# Tuning a minibinder against a bacterial VOC family protein

The starting design is a 69-residue minibinder with three helices, and it lays the first of them across its target, a bacterial VOC family protein.

Target sequence: MVFEHVALNVPDSRAMAAWYTTHCGLRIVHAGETPPYVHFVADSTGRVIMELYTNPKAPVPDYAAQHPLVLHIAFAVADIEATKARLLEAGATPFSDETLPNGSRLVMLRDPWGIPLQLVRRSKPLGAS

Starting design: QRLPKGFSRAEIVRGVRGRRRMARAILAILLARKRRGEYVYPSLIRWLRRRIRKATAALRTGDFRDFFQ

Every structure and binding outcome here comes from computation, and none has been measured.

The binder's opening loop sets Phe7 against a target strand. Along helix 1, Glu11, Arg14 and Arg21 form salt bridges with a target helix, while Arg19 hydrogen-bonds to the target's backbone. Helix 2 meets the target loops carrying Pro11 and Trp113, and helix 3 rests on the target's Thr93 and Pro94. Each mutant is compared with the baseline, the best design so far.

## The charges on helix 1

E11R reverses the charge of binder Glu11, which pairs with the target's Lys84, touches Leu88 and lies near the like-charged Glu81. On this prediction, E11R would make binding much weaker. No reliable pose emerges, plausibly because an attraction to Lys84 has become a repulsion.

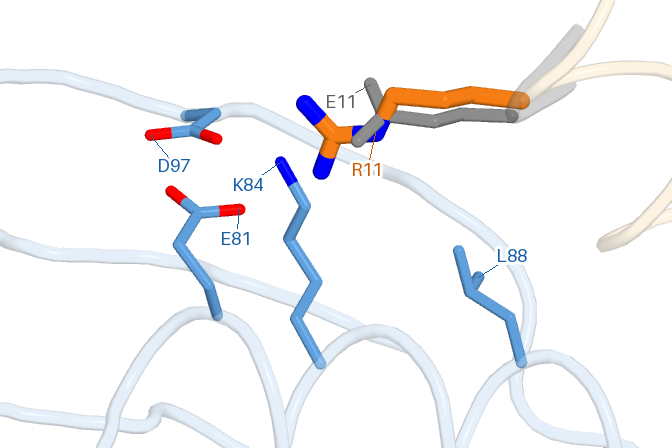
E11R is overlaid on the baseline pose near target Glu81, Lys84, Leu88 and Asp97, with the old side chain gray, the new one orange and target residues blue. Here and below, any dashes link polar atoms that lie close in one sampled model; a bond that most other predictions lack is treated as absent in the text.

E11D keeps the charge facing target Lys84 and shortens the side chain by one carbon. Judged against the baseline, its predicted hold is far looser. Yet Asp11 still reaches the target's Lys84 and Leu88, so the contacts do not explain the drop.

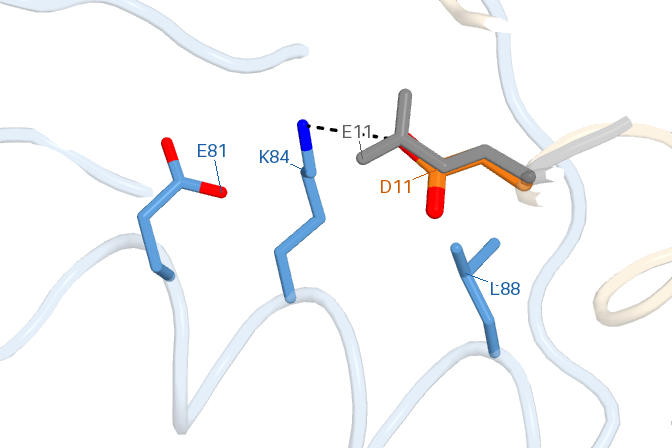
E11D is shown beside target Glu81, Lys84 and Leu88.

## Helix 2 and the opening loop

W47Y changes a helix 2 tryptophan that leans on the target's Trp113. Versus the baseline, it is predicted to bind better. Tyr47 keeps that contact and adds hydrogen bonds to the backbone of target Pro112 and Gly114. The likely advantage is that tyrosine offers both a ring for packing and a hydroxyl for exposed backbone. W47Y joins the baseline.

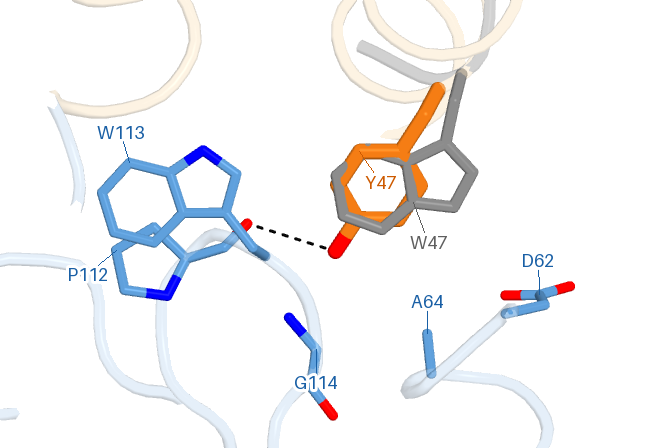
W47Y is shown among target Asp62, Ala64, Pro112, Trp113 and Gly114.

G6N adds a side chain to binder Gly6, a loop residue that only grazes target Asp97. Against the baseline, it roughly ties on predicted affinity. Asn6 rests against Asp97 and hydrogen-bonds to its backbone, but the extra contact brings no clear benefit, and glycine stays.

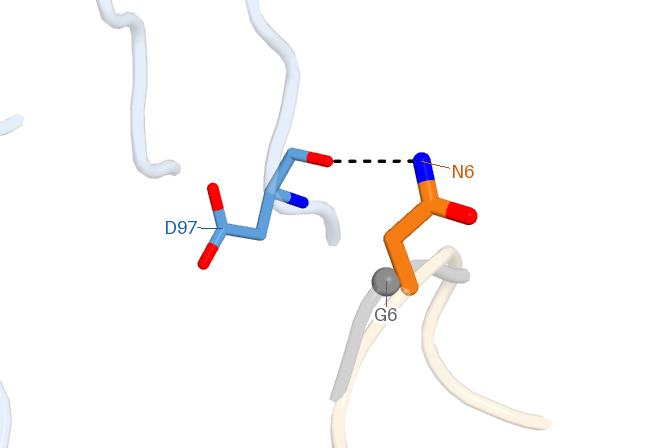
G6N is shown next to target Asp97.

Y47R puts arginine where the binder's new tyrosine engages target Pro112, Trp113 and Gly114. Honestly, the modelled mutant looks like a step backward. Arg47 gives up all three for a contact with target Asp62, which suggests that a flexible, charged side chain cannot stand in for the ring and hydroxyl.

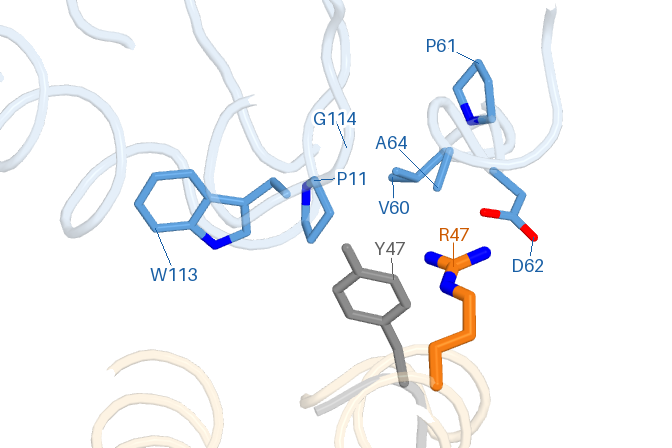
Y47R is shown with nearby target residues, including Asp62, Ala64, Trp113 and Gly114.

## The rings around the target's Pro94

F7R/F68V replaces two binder rings. Phe7 nestles among the target's Lys84, Pro94, Ser96, Asp97 and Leu109, while Phe68 reaches Pro94 from helix 3. On this prediction, the pair would weaken binding greatly. The binder sits differently, and neither new residue keeps a stable contact. Lost aromatic packing is a likely cause, though the blame cannot be divided.

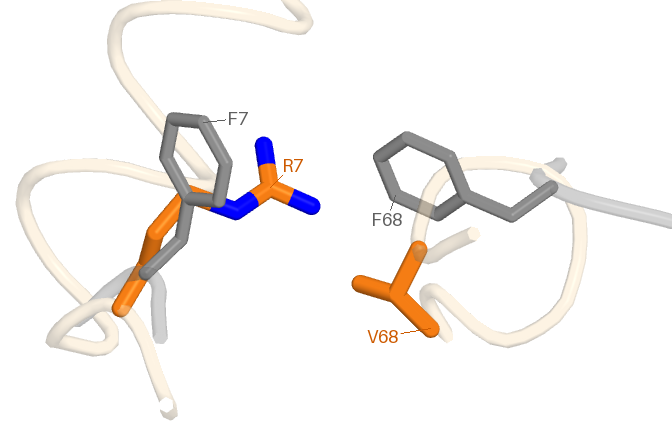
F7R/F68V is shown with the baseline binder overlaid on the mutant's pose.

F68W enlarges the helix 3 ring resting on target Pro94. Its computed grip is far looser than the baseline's. Trp68 touches both Thr93 and Pro94 on the target, but binder Tyr47 loses its backbone hydrogen bonds. The bulkier ring may nudge the whole binder out of position.

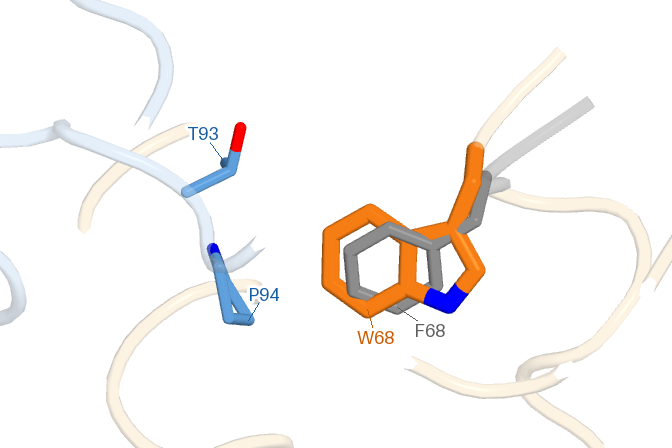
F68W is shown against target Thr93 and Pro94.

## Along the face of helix 1

I26V trims a carbon from binder Ile26, which touches target Trp113. Versus the baseline, it is expected to bind worse. Val26 has no lasting contact with the target, so it is probably too short to span the gap.

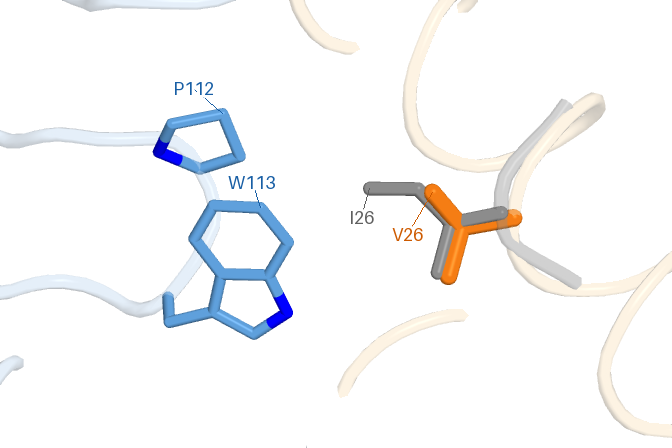
I26V is shown near target Pro112 and Trp113.

R14Y/L44M changes binder Arg14, which lies against target Leu88 and forms a salt bridge with Glu89, and binder Leu44, which meets target Pro11 from helix 2. The mutant loses to the baseline on predicted affinity. Tyr14 trades the salt bridge for a hydrogen bond, Met44 additionally reaches target Trp113, and binder Tyr47 loses its backbone bonds. Either polar loss could matter, and neither change is isolated.

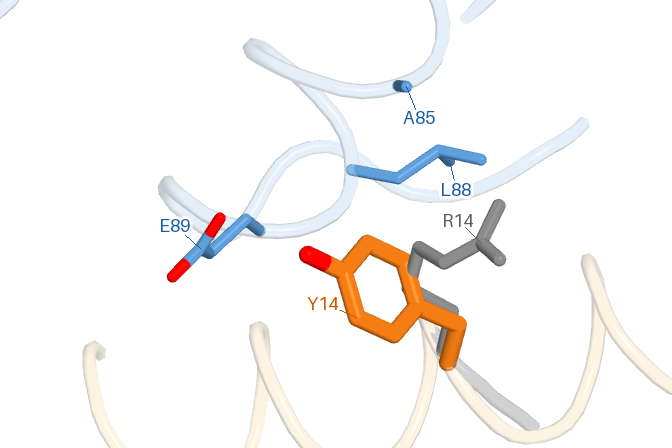
R14Y is shown beside target Ala85, Leu88 and Glu89.

G15L/E38L puts leucines at binder Gly15, which skims the target's Leu88, Ala92, Thr93 and Pro94, and at Glu38, a binder loop residue paired with the target's Arg14. Frankly, the prediction looks like a big step backward. There is no dependable pose. Leu15 may crowd a close approach, and Leu38 cannot make the salt bridge.

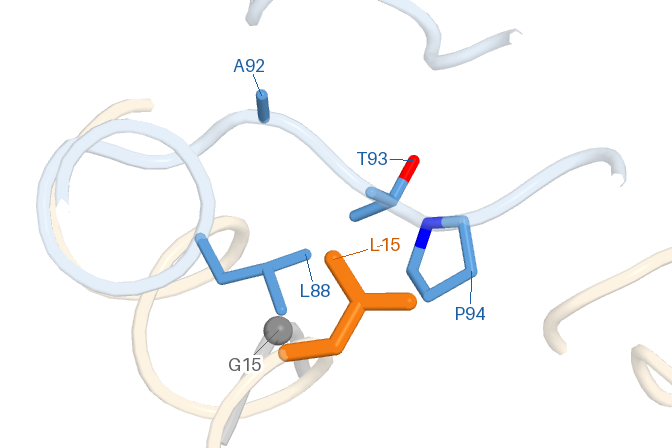
G15L is overlaid on the baseline pose near target Leu88, Ala92, Thr93 and Pro94.

M22V shortens binder Met22, which contacts the target's Trp19, Ala90 and Pro112. On this prediction, binding would be about the same. Val22 settles against target Gly91 and Pro112, hinting that methionine's long reach is dispensable. The change is not carried forward.

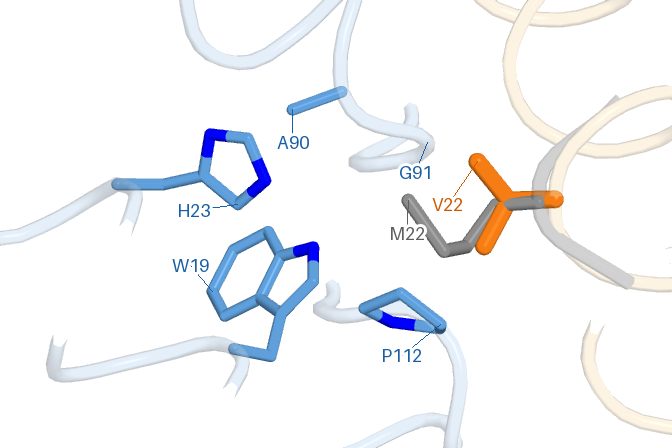
M22V is shown among target Trp19, His23, Ala90, Gly91 and Pro112.

## Across the target's strands and loops

F7M/R14Y alters both the binder ring beside target Pro94 and Leu109 and the binder arginine paired with target Glu89. Judged against the baseline, the modelled hold is much looser. Met7 keeps most of the ring's neighbours but misses Leu109, and Tyr14 again makes a hydrogen bond in place of the salt bridge. The two losses may add up.

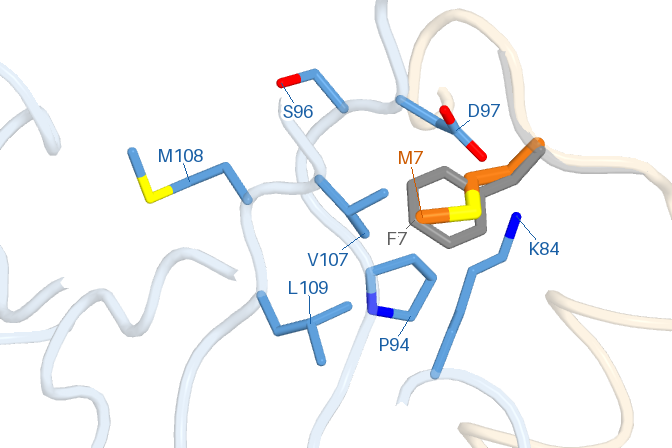
F7M is shown with surrounding target residues, including Lys84, Pro94, Ser96, Asp97 and Leu109.

F68R brings a charge to the spot where binder Phe68 covers target Pro94. It is predicted to bind far worse than the baseline, and no trustworthy pose is found. Taken with the tryptophan result, this suggests that the proline suits a nonpolar partner of about phenylalanine's size.

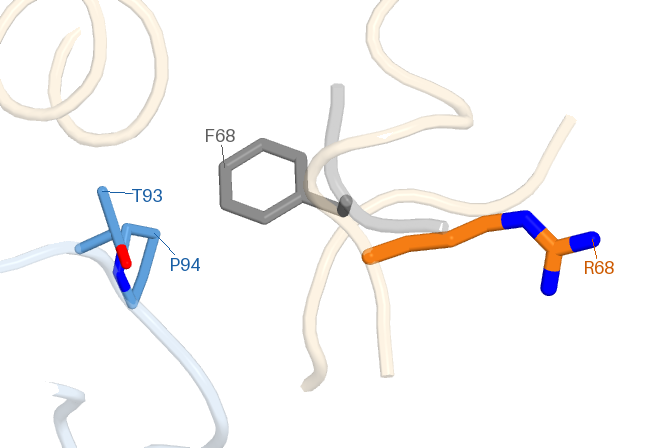
F68R is shown with target Thr93 and Pro94.

I26F/Y47Q changes two binder residues that touch target Trp113, with Tyr47 also bonding to the backbone on either side of it. Against the baseline, the mutant loses heavily on computed affinity. Phe26 lies against target Asp12, and Gln47 merely brushes target Asp62. Neither retains its hold on the Trp113 region, which probably accounts for the loss.

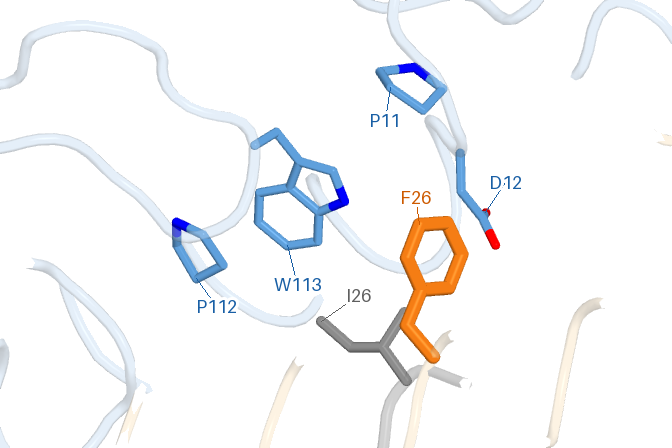
I26F is shown among target Pro11, Asp12, Pro112 and Trp113.

E38F swaps the binder glutamate that pairs with the target's Arg14 for an uncharged ring. In the model, this looks like a step backward. Phe38 finds no consistent partner, so the salt bridge appears to be lost with nothing in return.

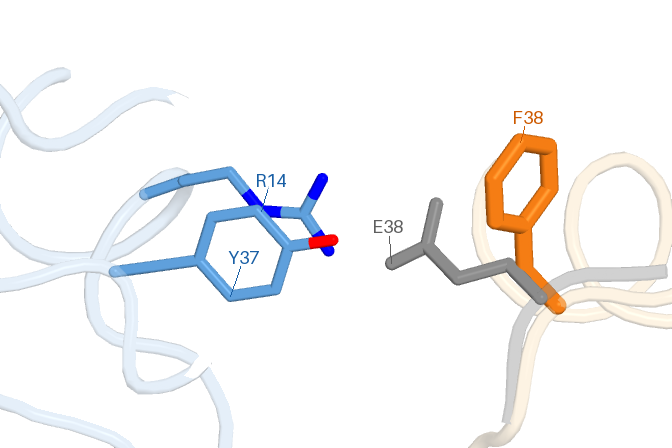
E38F is shown near target Arg14 and Tyr37.

## Helices 1 and 2 together

E11D/L44I shortens the binder acid facing target Lys84 and reshapes the binder leucine on target Pro11. On this prediction, the pair would leave binding about the same, and the baseline stays. Both residues keep those partners, while binder Leu30, Tyr39 and Tyr41 gain contacts with target Asp12, Pro56 and Asn9, respectively. These might offset the large cost of E11D alone, so aspartate's effect seems to depend on its context.

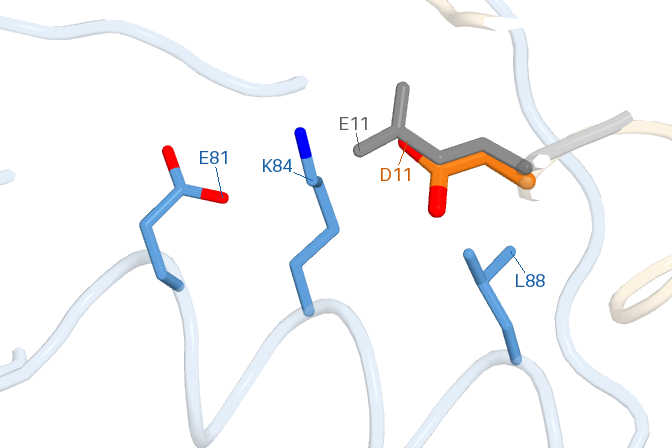
E11D, from the double mutant, is shown beside target Glu81, Lys84 and Leu88.

M22A/L44A cuts two binder side chains down to methyl groups: Met22, on target Trp19, Ala90 and Pro112, and Leu44, on target Pro11. Judged against the baseline, the predicted hold is firmer. Ala22 hardly reaches the target, and Ala44 still meets Pro11. Meanwhile, binder Ile26, Leu30 and Tyr39 pick up target Pro112, Asp12 and Pro56, respectively. Smaller side chains may let their neighbours settle closer, though neither alanine can be credited alone. Both join the baseline.

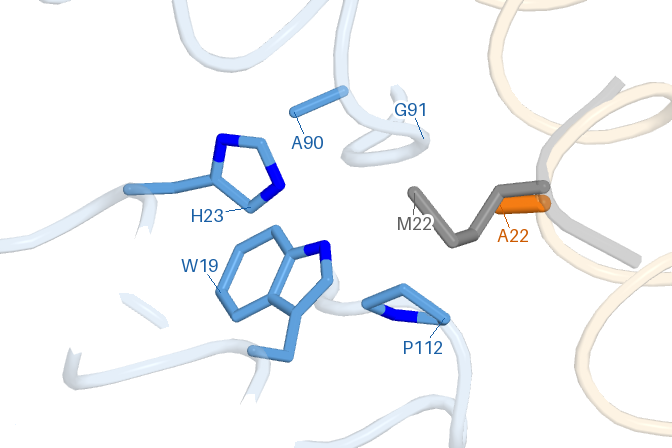
M22A is shown among target Trp19, His23, Ala90, Gly91 and Pro112.

## The binder's loops and position 47

F7Y adds a hydroxyl to binder Phe7, whose target neighbours include Pro94, Val107 and Leu109. Versus the new baseline, it is expected to bind about equally well. Tyr7 keeps most of the packing, drops Val107 and hydrogen-bonds to the backbone of target Ser96 and Met108. Those bonds may only repay the cost of taking the hydroxyl out of water. Phenylalanine stays.

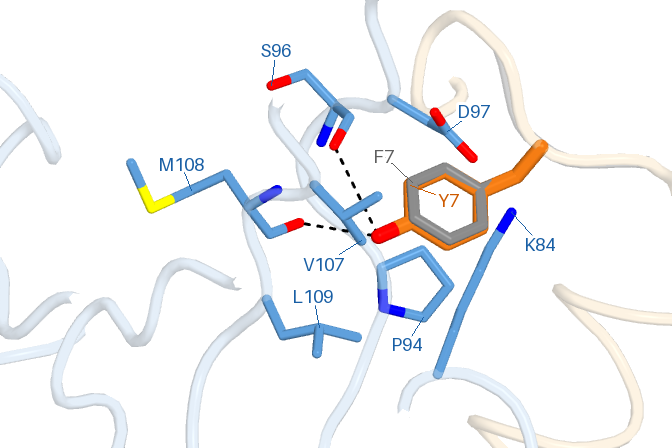
F7Y is shown with surrounding target residues, including Pro94, Ser96, Val107, Met108 and Leu109.

E38F/Y47N replaces binder Glu38, the partner of target Arg14, and binder Tyr47, which now touches target Ala64 as well as Trp113 and its flanking backbone. Against the baseline, it loses badly on predicted affinity. Phe38 finds target Tyr37, Asn47 just grazes target Asp62, and binder Arg19 exchanges its usual backbone partners for target Pro112. Removing two anchors together probably disturbs the interface more widely.

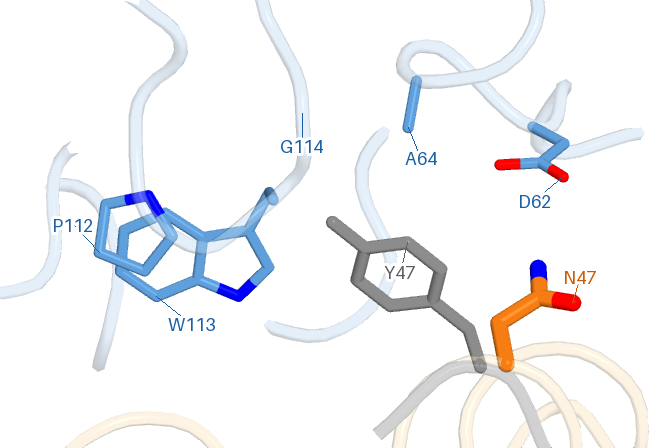
Y47N is shown among target Asp62, Ala64, Pro112, Trp113 and Gly114.

## The whole interface

The best design overall is M22A/L44A/W47Y. It is predicted to bind far better than the starting design, and its interface is modelled with confidence.

Final design: QRLPKGFSRAEIVRGVRGRRRAARAILAILLARKRRGEYVYPSAIRYLRRRIRKATAALRTGDFRDFFQ

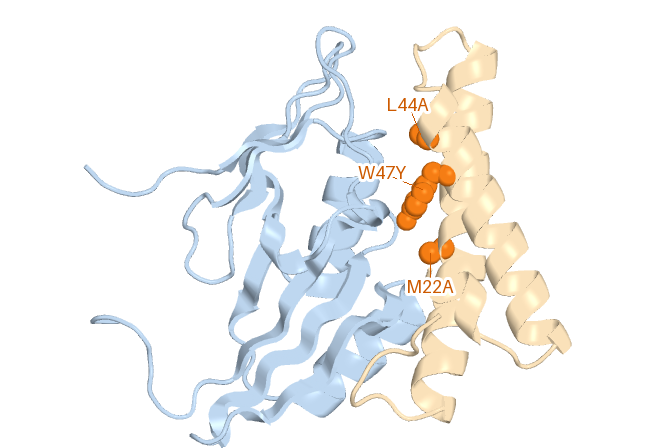
The final complex is shown with the target pale blue, the binder pale orange and the side chains changed by M22A/L44A/W47Y as orange spheres.

The predictions favor a binder with three well-fitted rings. Position 7 takes phenylalanine or tyrosine against the target's Pro94 and Leu109. Position 68 does best with phenylalanine on Pro94. Position 47 prefers tyrosine, which packs against target Trp113 while bonding to the neighbouring backbone. Isoleucine at binder position 26 supports the same patch, and alanines at 22 and 44 are favored as a pair.

Around that packing, the models favor complementary charges: binder Glu11 for target Lys84, binder Arg14 for target Glu89, and binder Glu38 for target Arg14. The binder's Arg19 and Tyr41 also hydrogen-bond to the target's backbone in the final design, though no alternatives are tested there.

The changes to avoid, on these predictions, are arginine in place of any of the three rings, tryptophan at 68, valine at 26, and the removal or reversal of the paired charges. Bulk at binder Gly15 is also suspect, although it is tried only alongside another change.